# A minibinder on the strands of a histidine kinase-like ATPase domain

The surface this binder covers is a stretch of β-strands and adjoining loops, where arginines, serine and threonines lie among hydrophobic side chains. It belongs to a histidine kinase-like ATPase domain-containing protein from Nonomuraea. The 66-residue minibinder meets it with two helices and the loop between them.

Target sequence: MGNSEVVLWRSTTLRRDARTSWHARQATGLWLADHDPAVRSDALQIVAELVANVVQHVPNGRGRNWVGLRLGFGDGFVRLEVIDPGTPSPVPCFAPRQAGPLAESGRGLGIVACLSLRQGTRLLAGGRRVVWADVAAG

Starting binder: SKEEDDEDGLKFMAQELLDMLDSKLTVKDDIRAYYKLMMSYLKKSSPKVQEKIKGYVEEIEEKMAQ

Backbone model:
Amino acid sequence: MGNSEVVLWRSTTLRRDARTSWHARQATGLWLADHDPAVRSDALQIVAELVANVVQHVPNGRGRNWVGLRLGFGDGFVRLEVIDPGTPSPVPCFAPRQAGPLAESGRGLGIVACLSLRQGTRLLAGGRRVVWADVAAG
Amino acid sequence: SKEEDDEDGLKFMAQELLDMLDSKLTVKDDIRAYYKLMMSYLKKSSPKVQEKIKGYVEEIEEKMAQ
């Protein structure tokens, strides 16, 4: 049910480095230039957090130097997708890491959860993984 | 290491193109732009890398023709 309602519209690839979040914001901003400024602003903040999570949790080097970025639309929302080239560990790198009584200190997707309608992940062929979020658009 | 980076980046791009073709991305110009970008990196890569990516390119081109 989740992704079957989304029509993917734009896609690009970005080099994975310390500036990936900045590049993701530039692409997202250009794609949404003609859209509601509030939606665009939320999308920019969310995409930066999704990309930062990927960059921080996926090891540098060895074929992990690129990140995919997709934008799509559903009924009343914008879908943002960041494609992770994969991790050698079975531990989900996009799941929030939670420390017992410090649950609010879980990094990565905490800000996304506050700003988005919903979020999640899915696996792709070749070990790639999508981390996604839906931004309300009315 | 540059050769390894080129190979890995091209494989990632090829896999993304195949996924876009299977998902029926609505803006078909993005598929073509992504393909052109991959091919530009491929042209600049070594003959060894070009040979390793050749099969991916053939599959992508076959699917784009459909």

Structures and binding effects here are all computed predictions, and experiments might show something different. Every edit is to the binder, and each mutant is built from and compared with the reference, meaning the best design so far.

## Helix 1 and the face of the strands

Where does the mutant with F12Y, M20T and T26W land relative to the starting design?

Result: Below it in predicted binding. In helix 1, F12 lies against target W66, V67, G68, I83, P85 and R128, while binder M20 and loop residue T26 only graze target S11 and L8, respectively. The mutant cannot be placed reliably, and no single edit can be blamed.

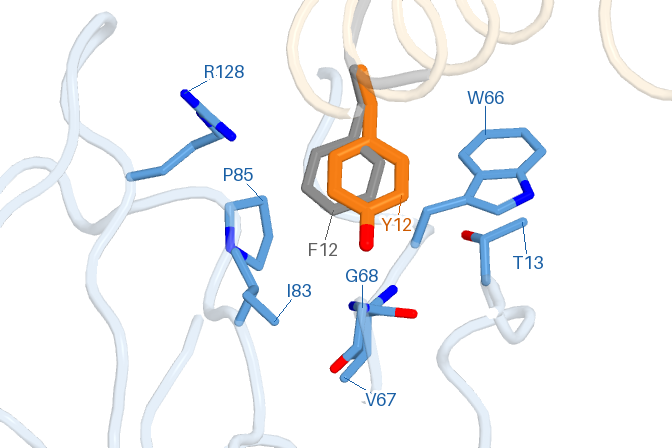
F12Y overlaid on the earlier pose near target W66, I83 and P85, with the old side chain gray, the new one orange and target residues blue. Here and below, any dashes link polar atoms that lie close in one sampled model; the text follows the consensus of the predictions, so the two can differ.

Does E16M hurt or help binding?

Result: It is predicted to help greatly, and this mutant becomes the reference. E16 in helix 1 forms salt bridges with target R70 and R128 and touches I83; methionine instead rests against target G68 and R70. Binder M20 and T26 also gain contacts with target R70, and binder D30 with target S11, so the benefit may come partly from how other residues settle.

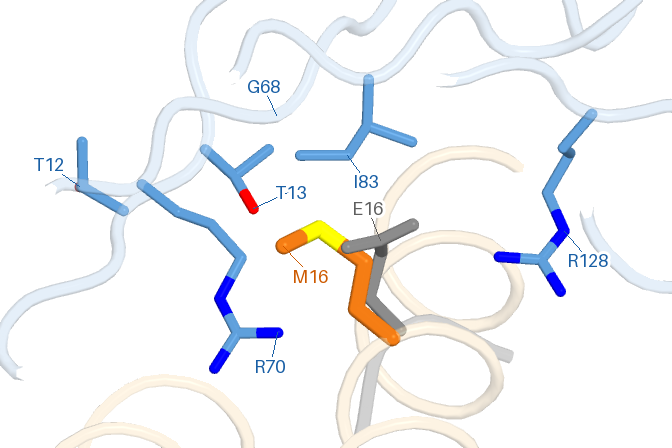
E16M beside target G68, R70, I83 and R128.

## The connecting loop and its flanking helices

Do G9D, V27P and D30N together leave binding unchanged?

Result: No, predicted binding falls sharply, with no dependable pose. In the reference, G9 in helix 1 grazes target W66, loop residue V27 pairs its backbone with target L8, and D30 in helix 2 bonds to target S11 and R70. Proline lacks an amide hydrogen and could disrupt the pairing, though its effect is not isolated.

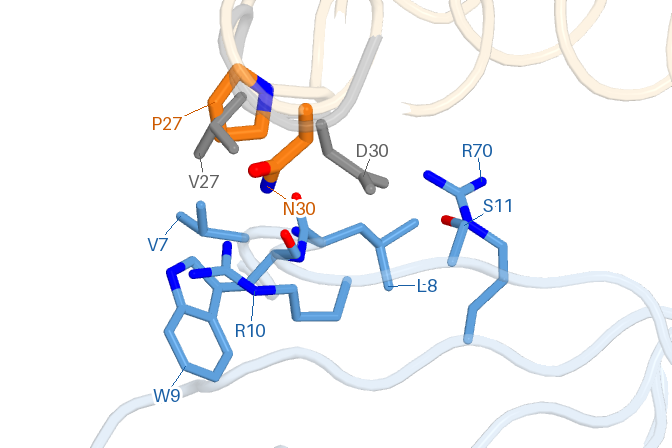
D30N and V27P overlaid on the earlier pose near target L8, W9, S11 and R70.

Would you keep the L25K mutant or drop it?

Result: Drop it; modelled binding suffers badly. Loop residue L25 makes a backbone hydrogen bond with target L8, whereas the mutant's placement is uncertain. Lysine could make the same bond, so that contact does not explain the loss; the position may need a compact hydrophobic side chain.

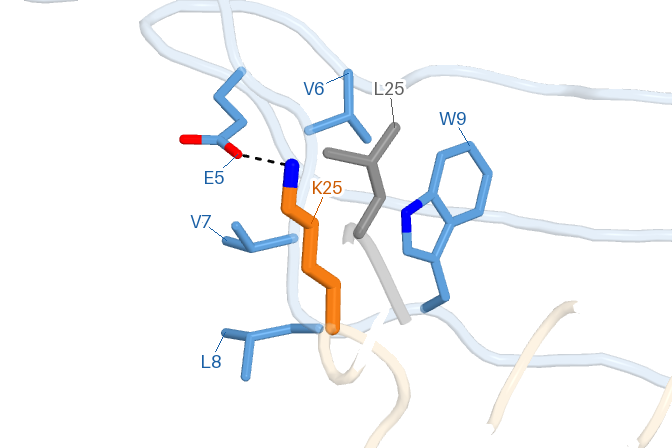
L25K beside target V6, V7, L8 and W9.

Where does D5W land relative to the reference?

Result: Far below it in the predictions. D5, early in helix 1, forms a salt bridge with target R15. Tryptophan removes the charge and adds bulk, either of which might explain why no reliable pose emerges.

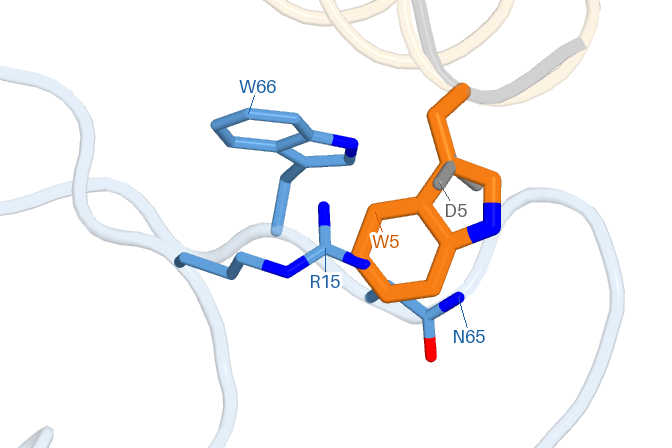
D5W overlaid on the earlier pose near target R15, N65 and W66.

Does M20V hurt or help?

Result: It hurts computed binding severely and leaves the pose unresolved. M20 in helix 1 leans on target R70. Valine is shorter and β-branched, so it may both fall short of the target and suit the helix less well.

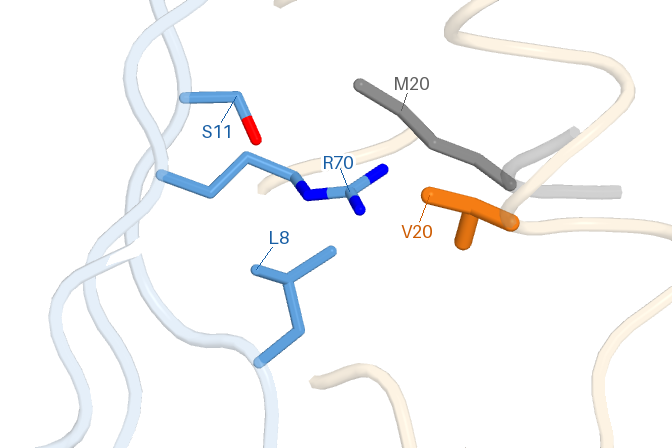
M20V beside target L8, S11 and R70.

Is binding unchanged by G9F, D19E and L25Y together?

Result: No, it is predicted to drop steeply. In the reference, binder G9 skims target W66, binder D19 forms a salt bridge with target R128, and binder L25 pairs with the backbone of target L8. Each replacement is larger, so crowding is plausible, but there is no trustworthy pose to show it.

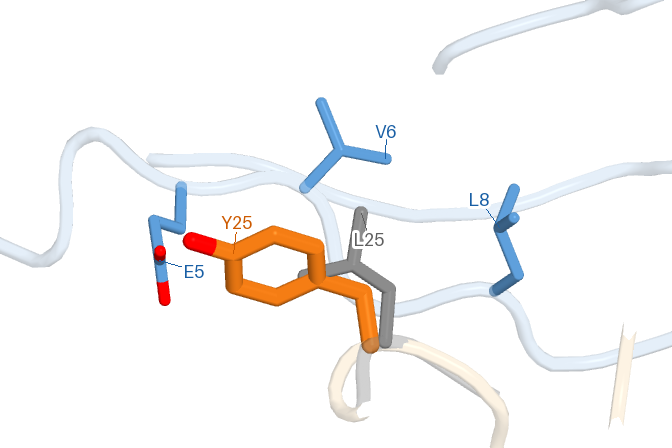
L25Y overlaid on the earlier pose near target E5, V6 and L8.

Would you keep Y34L or drop it?

Result: Keep it; predicted binding improves, and the reference now carries E16M and Y34L. Y34 in helix 2 touches target S11 and T12 and hydrogen-bonds to T13, while leucine simply rests on target T13. The pose shifts, bringing binder M16, M20 and L25 against target I83, S11 and L8, respectively, while binder D5, E7 and D8 lose polar contacts. The new packing may outweigh those losses.

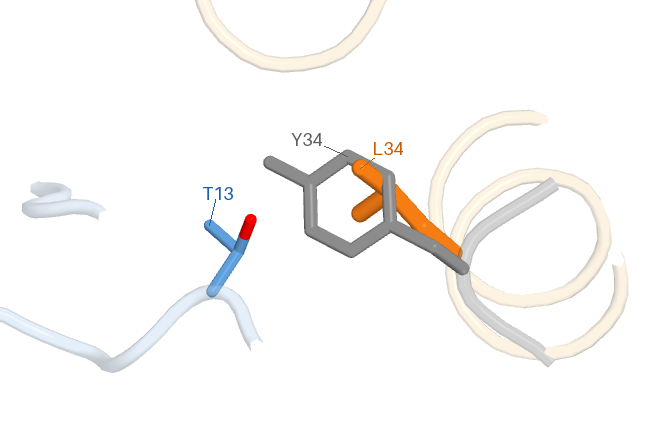
Y34L beside target T13, with the old binder overlaid on the new pose.

## The edges of the interface

Where does K24I stand against the reference?

Result: Far below it in modelled binding, with no clear placement on the target. Loop residue K24 only brushes target L8, so its contacts do not account for so large a loss.

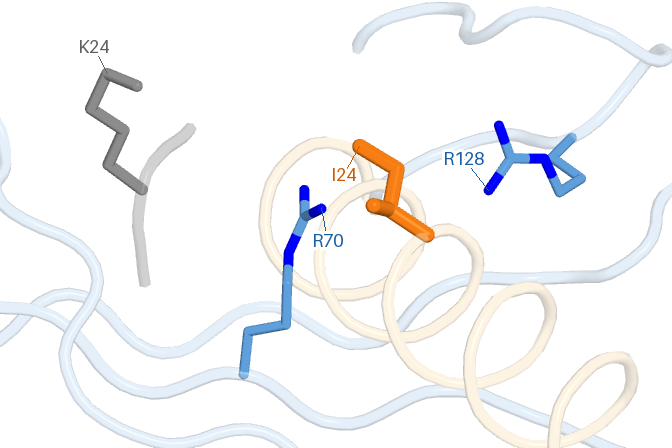
K24I overlaid on the earlier pose near target R70 and R128.

Does E4I hurt or help?

Result: It hurts predicted binding. E4, near the start of helix 1, lies against target R62, while isoleucine makes no lasting contact. An acidic side chain probably suits that arginine better than a hydrophobic one.

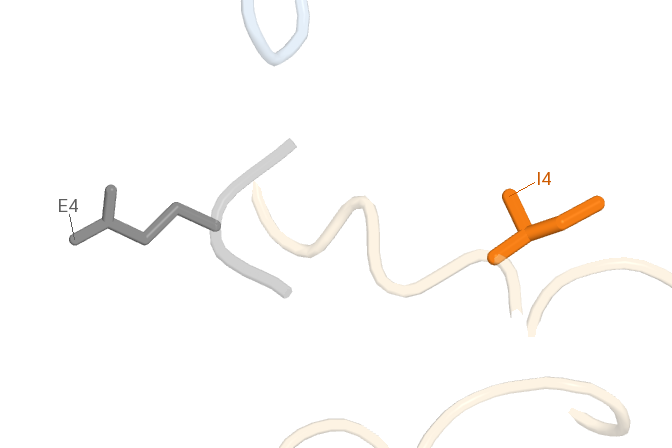
E4I with the old binder overlaid on the new pose and no target residue close enough to draw.

## The two helices along the strands

Do F12Y, M16Q and L34A together leave binding unchanged?

Result: No, computed binding goes far down, and the pose is uncertain. All three edits alter nonpolar contacts: binder F12 on the patch around target W66 and I83, binder M16 on target G68, R70 and I83, and binder L34 on target T13. This mutant cannot separate their effects.

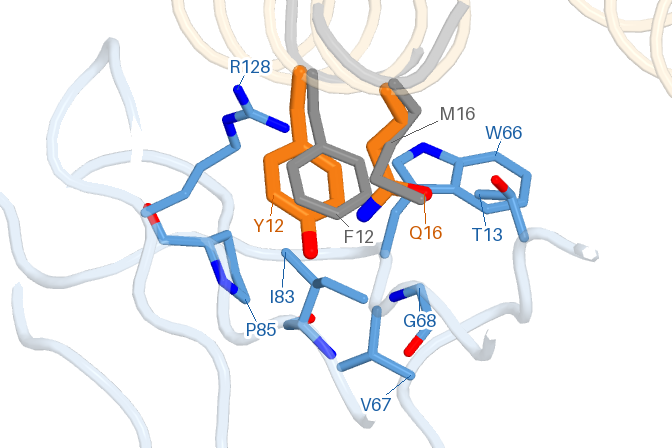
F12Y and M16Q overlaid on the earlier pose near target W66, G68, R70 and I83.

Would you keep or drop F12Y on its own?

Result: Drop it; predicted binding suffers greatly. Binder F12 nestles among target T13, W66, V67, G68, I83, P85 and R128, while tyrosine yields no convincing pose. Its hydroxyl may lack room or a hydrogen-bond partner there, which could also contribute to the losses in both earlier mutants containing F12Y.

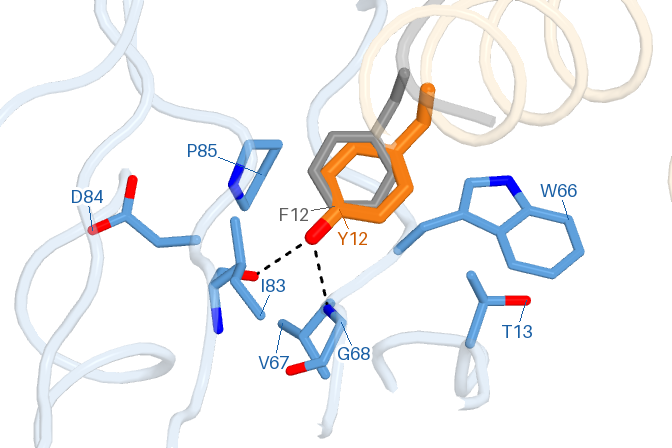
F12Y among target W66, V67, G68, I83, D84 and P85.

Where does E7Q land relative to the reference?

Result: On par in the predictions, so it is not carried forward. Neither glutamate nor glutamine at this helix 1 position holds a contact with the target, which is probably why the charge matters little.

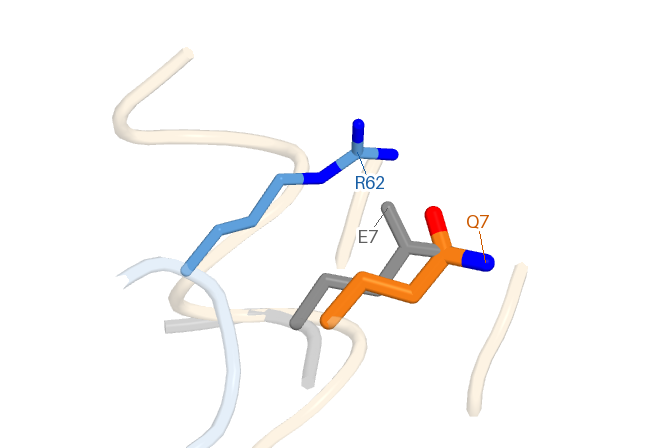
E7Q near target R62.

Do M16E, L34N and L37K together hurt or help?

Result: They help predicted binding, and this mutant becomes the reference. Back as glutamate, binder position 16 trades packing against target G68 and R70 for salt bridges with R70 and R128. In helix 2, N34 hydrogen-bonds to the backbone of target S11 and T13 and to the T13 side chain, where leucine offers only packing. Binder K37 keeps leucine's contact with target W66 and adds a hydrogen bond to the backbone of target T13. Binder L25 and V27 also rearrange their contacts along target V7 to W9.

Polar side chains may suit this strand's exposed backbone, but the credit belongs to the combination. Since E16M is strongly favored in the starting design, the best residue at position 16 may depend on its surroundings.

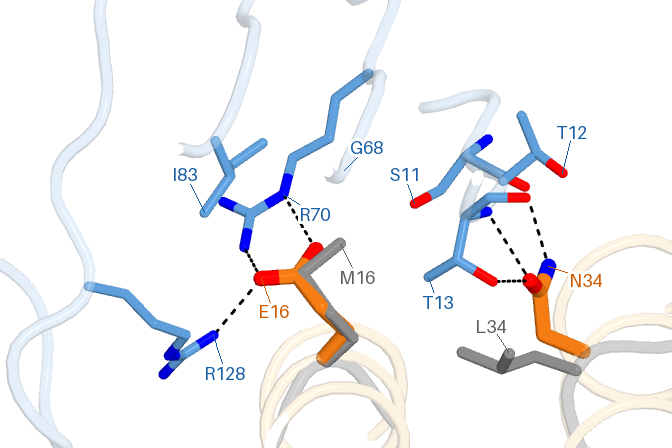
M16E and L34N beside target S11, T13, R70 and R128.

Does M13F leave binding unchanged?

Result: Yes, modelled binding is about the same, and the reference keeps M13. Both side chains reach from helix 1 to target W66, so either hydrophobic residue seems adequate. A contact with target T13 passes from binder E16 to binder F12.

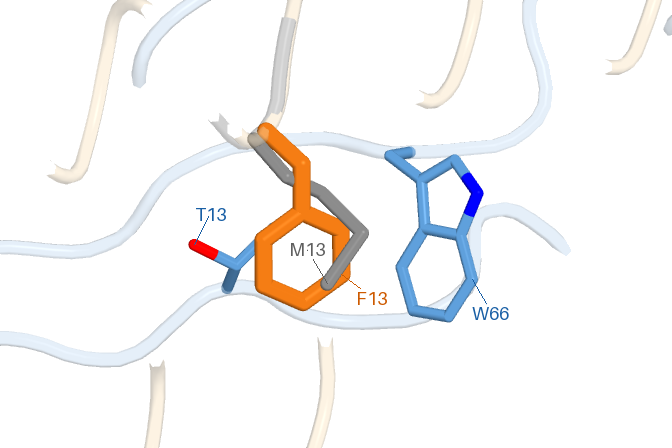
M13F beside target T13 and W66.

Would you keep D30N or drop it?

Result: Either way; predicted binding hardly shifts, and the reference keeps D30. Asparagine in helix 2 loses the salt bridge to target R10 but still lies against it and bonds to the backbone of target S11. The charge appears dispensable here. That points toward G9D or V27P in the earlier mutant containing D30N, although its reference differs.

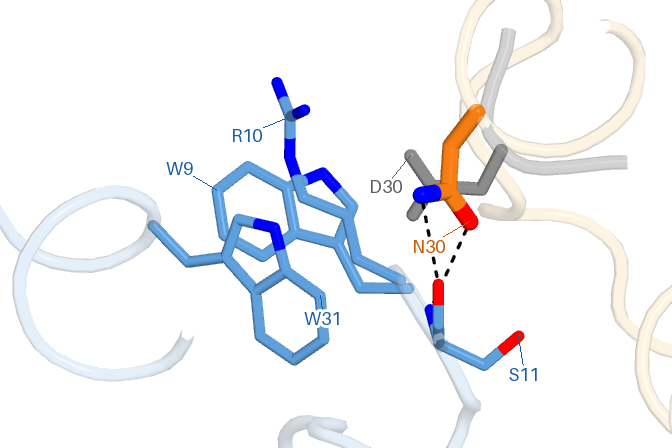
D30N beside target W9, R10 and S11.

## The whole interface

The best design overall is the mutant made by M16E, L34N and L37K. It differs from the start only by Y34N and L37K, yet is predicted to bind far better, in a confidently modelled pose.

Final binder: SKEEDDEDGLKFMAQELLDMLDSKLTVKDDIRANYKKMMSYLKKSSPKVQEKIKGYVEEIEEKMAQ

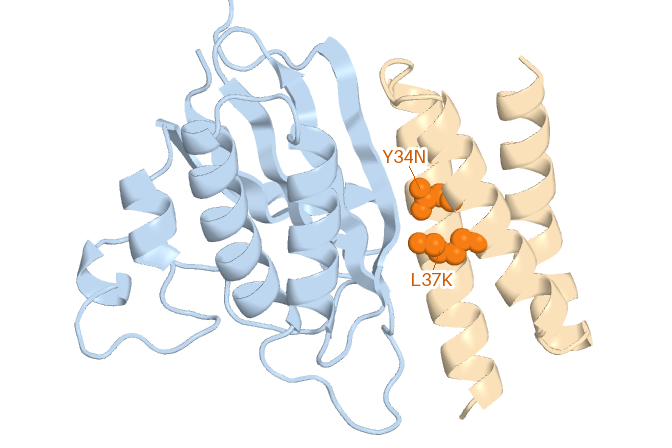
The final complex, with the target pale blue, the binder pale orange and the side chains that differ from the start as orange spheres.

The predictions favor phenylalanine at binder position 12, seated in the patch around target W66, G68, I83 and P85. Nearby, binder E16 and D19 pair with target R70 and R128, though methionine at 16 is preferred in the starting background. Binder position 13 accepts methionine or phenylalanine, and position 20 favors methionine over valine.

Along target V7 to T13, the predictions favor a hydrophobic loop with backbone hydrogen bonds, supplied by binder L25 and V27. Polar side chains follow in helix 2: aspartate or asparagine at 30, and N34 together with K37. The single edits they weigh against are F12Y, M20V, L25K, K24I, D5W and, less strongly, E4I, so even a position with little target contact is not necessarily free to change.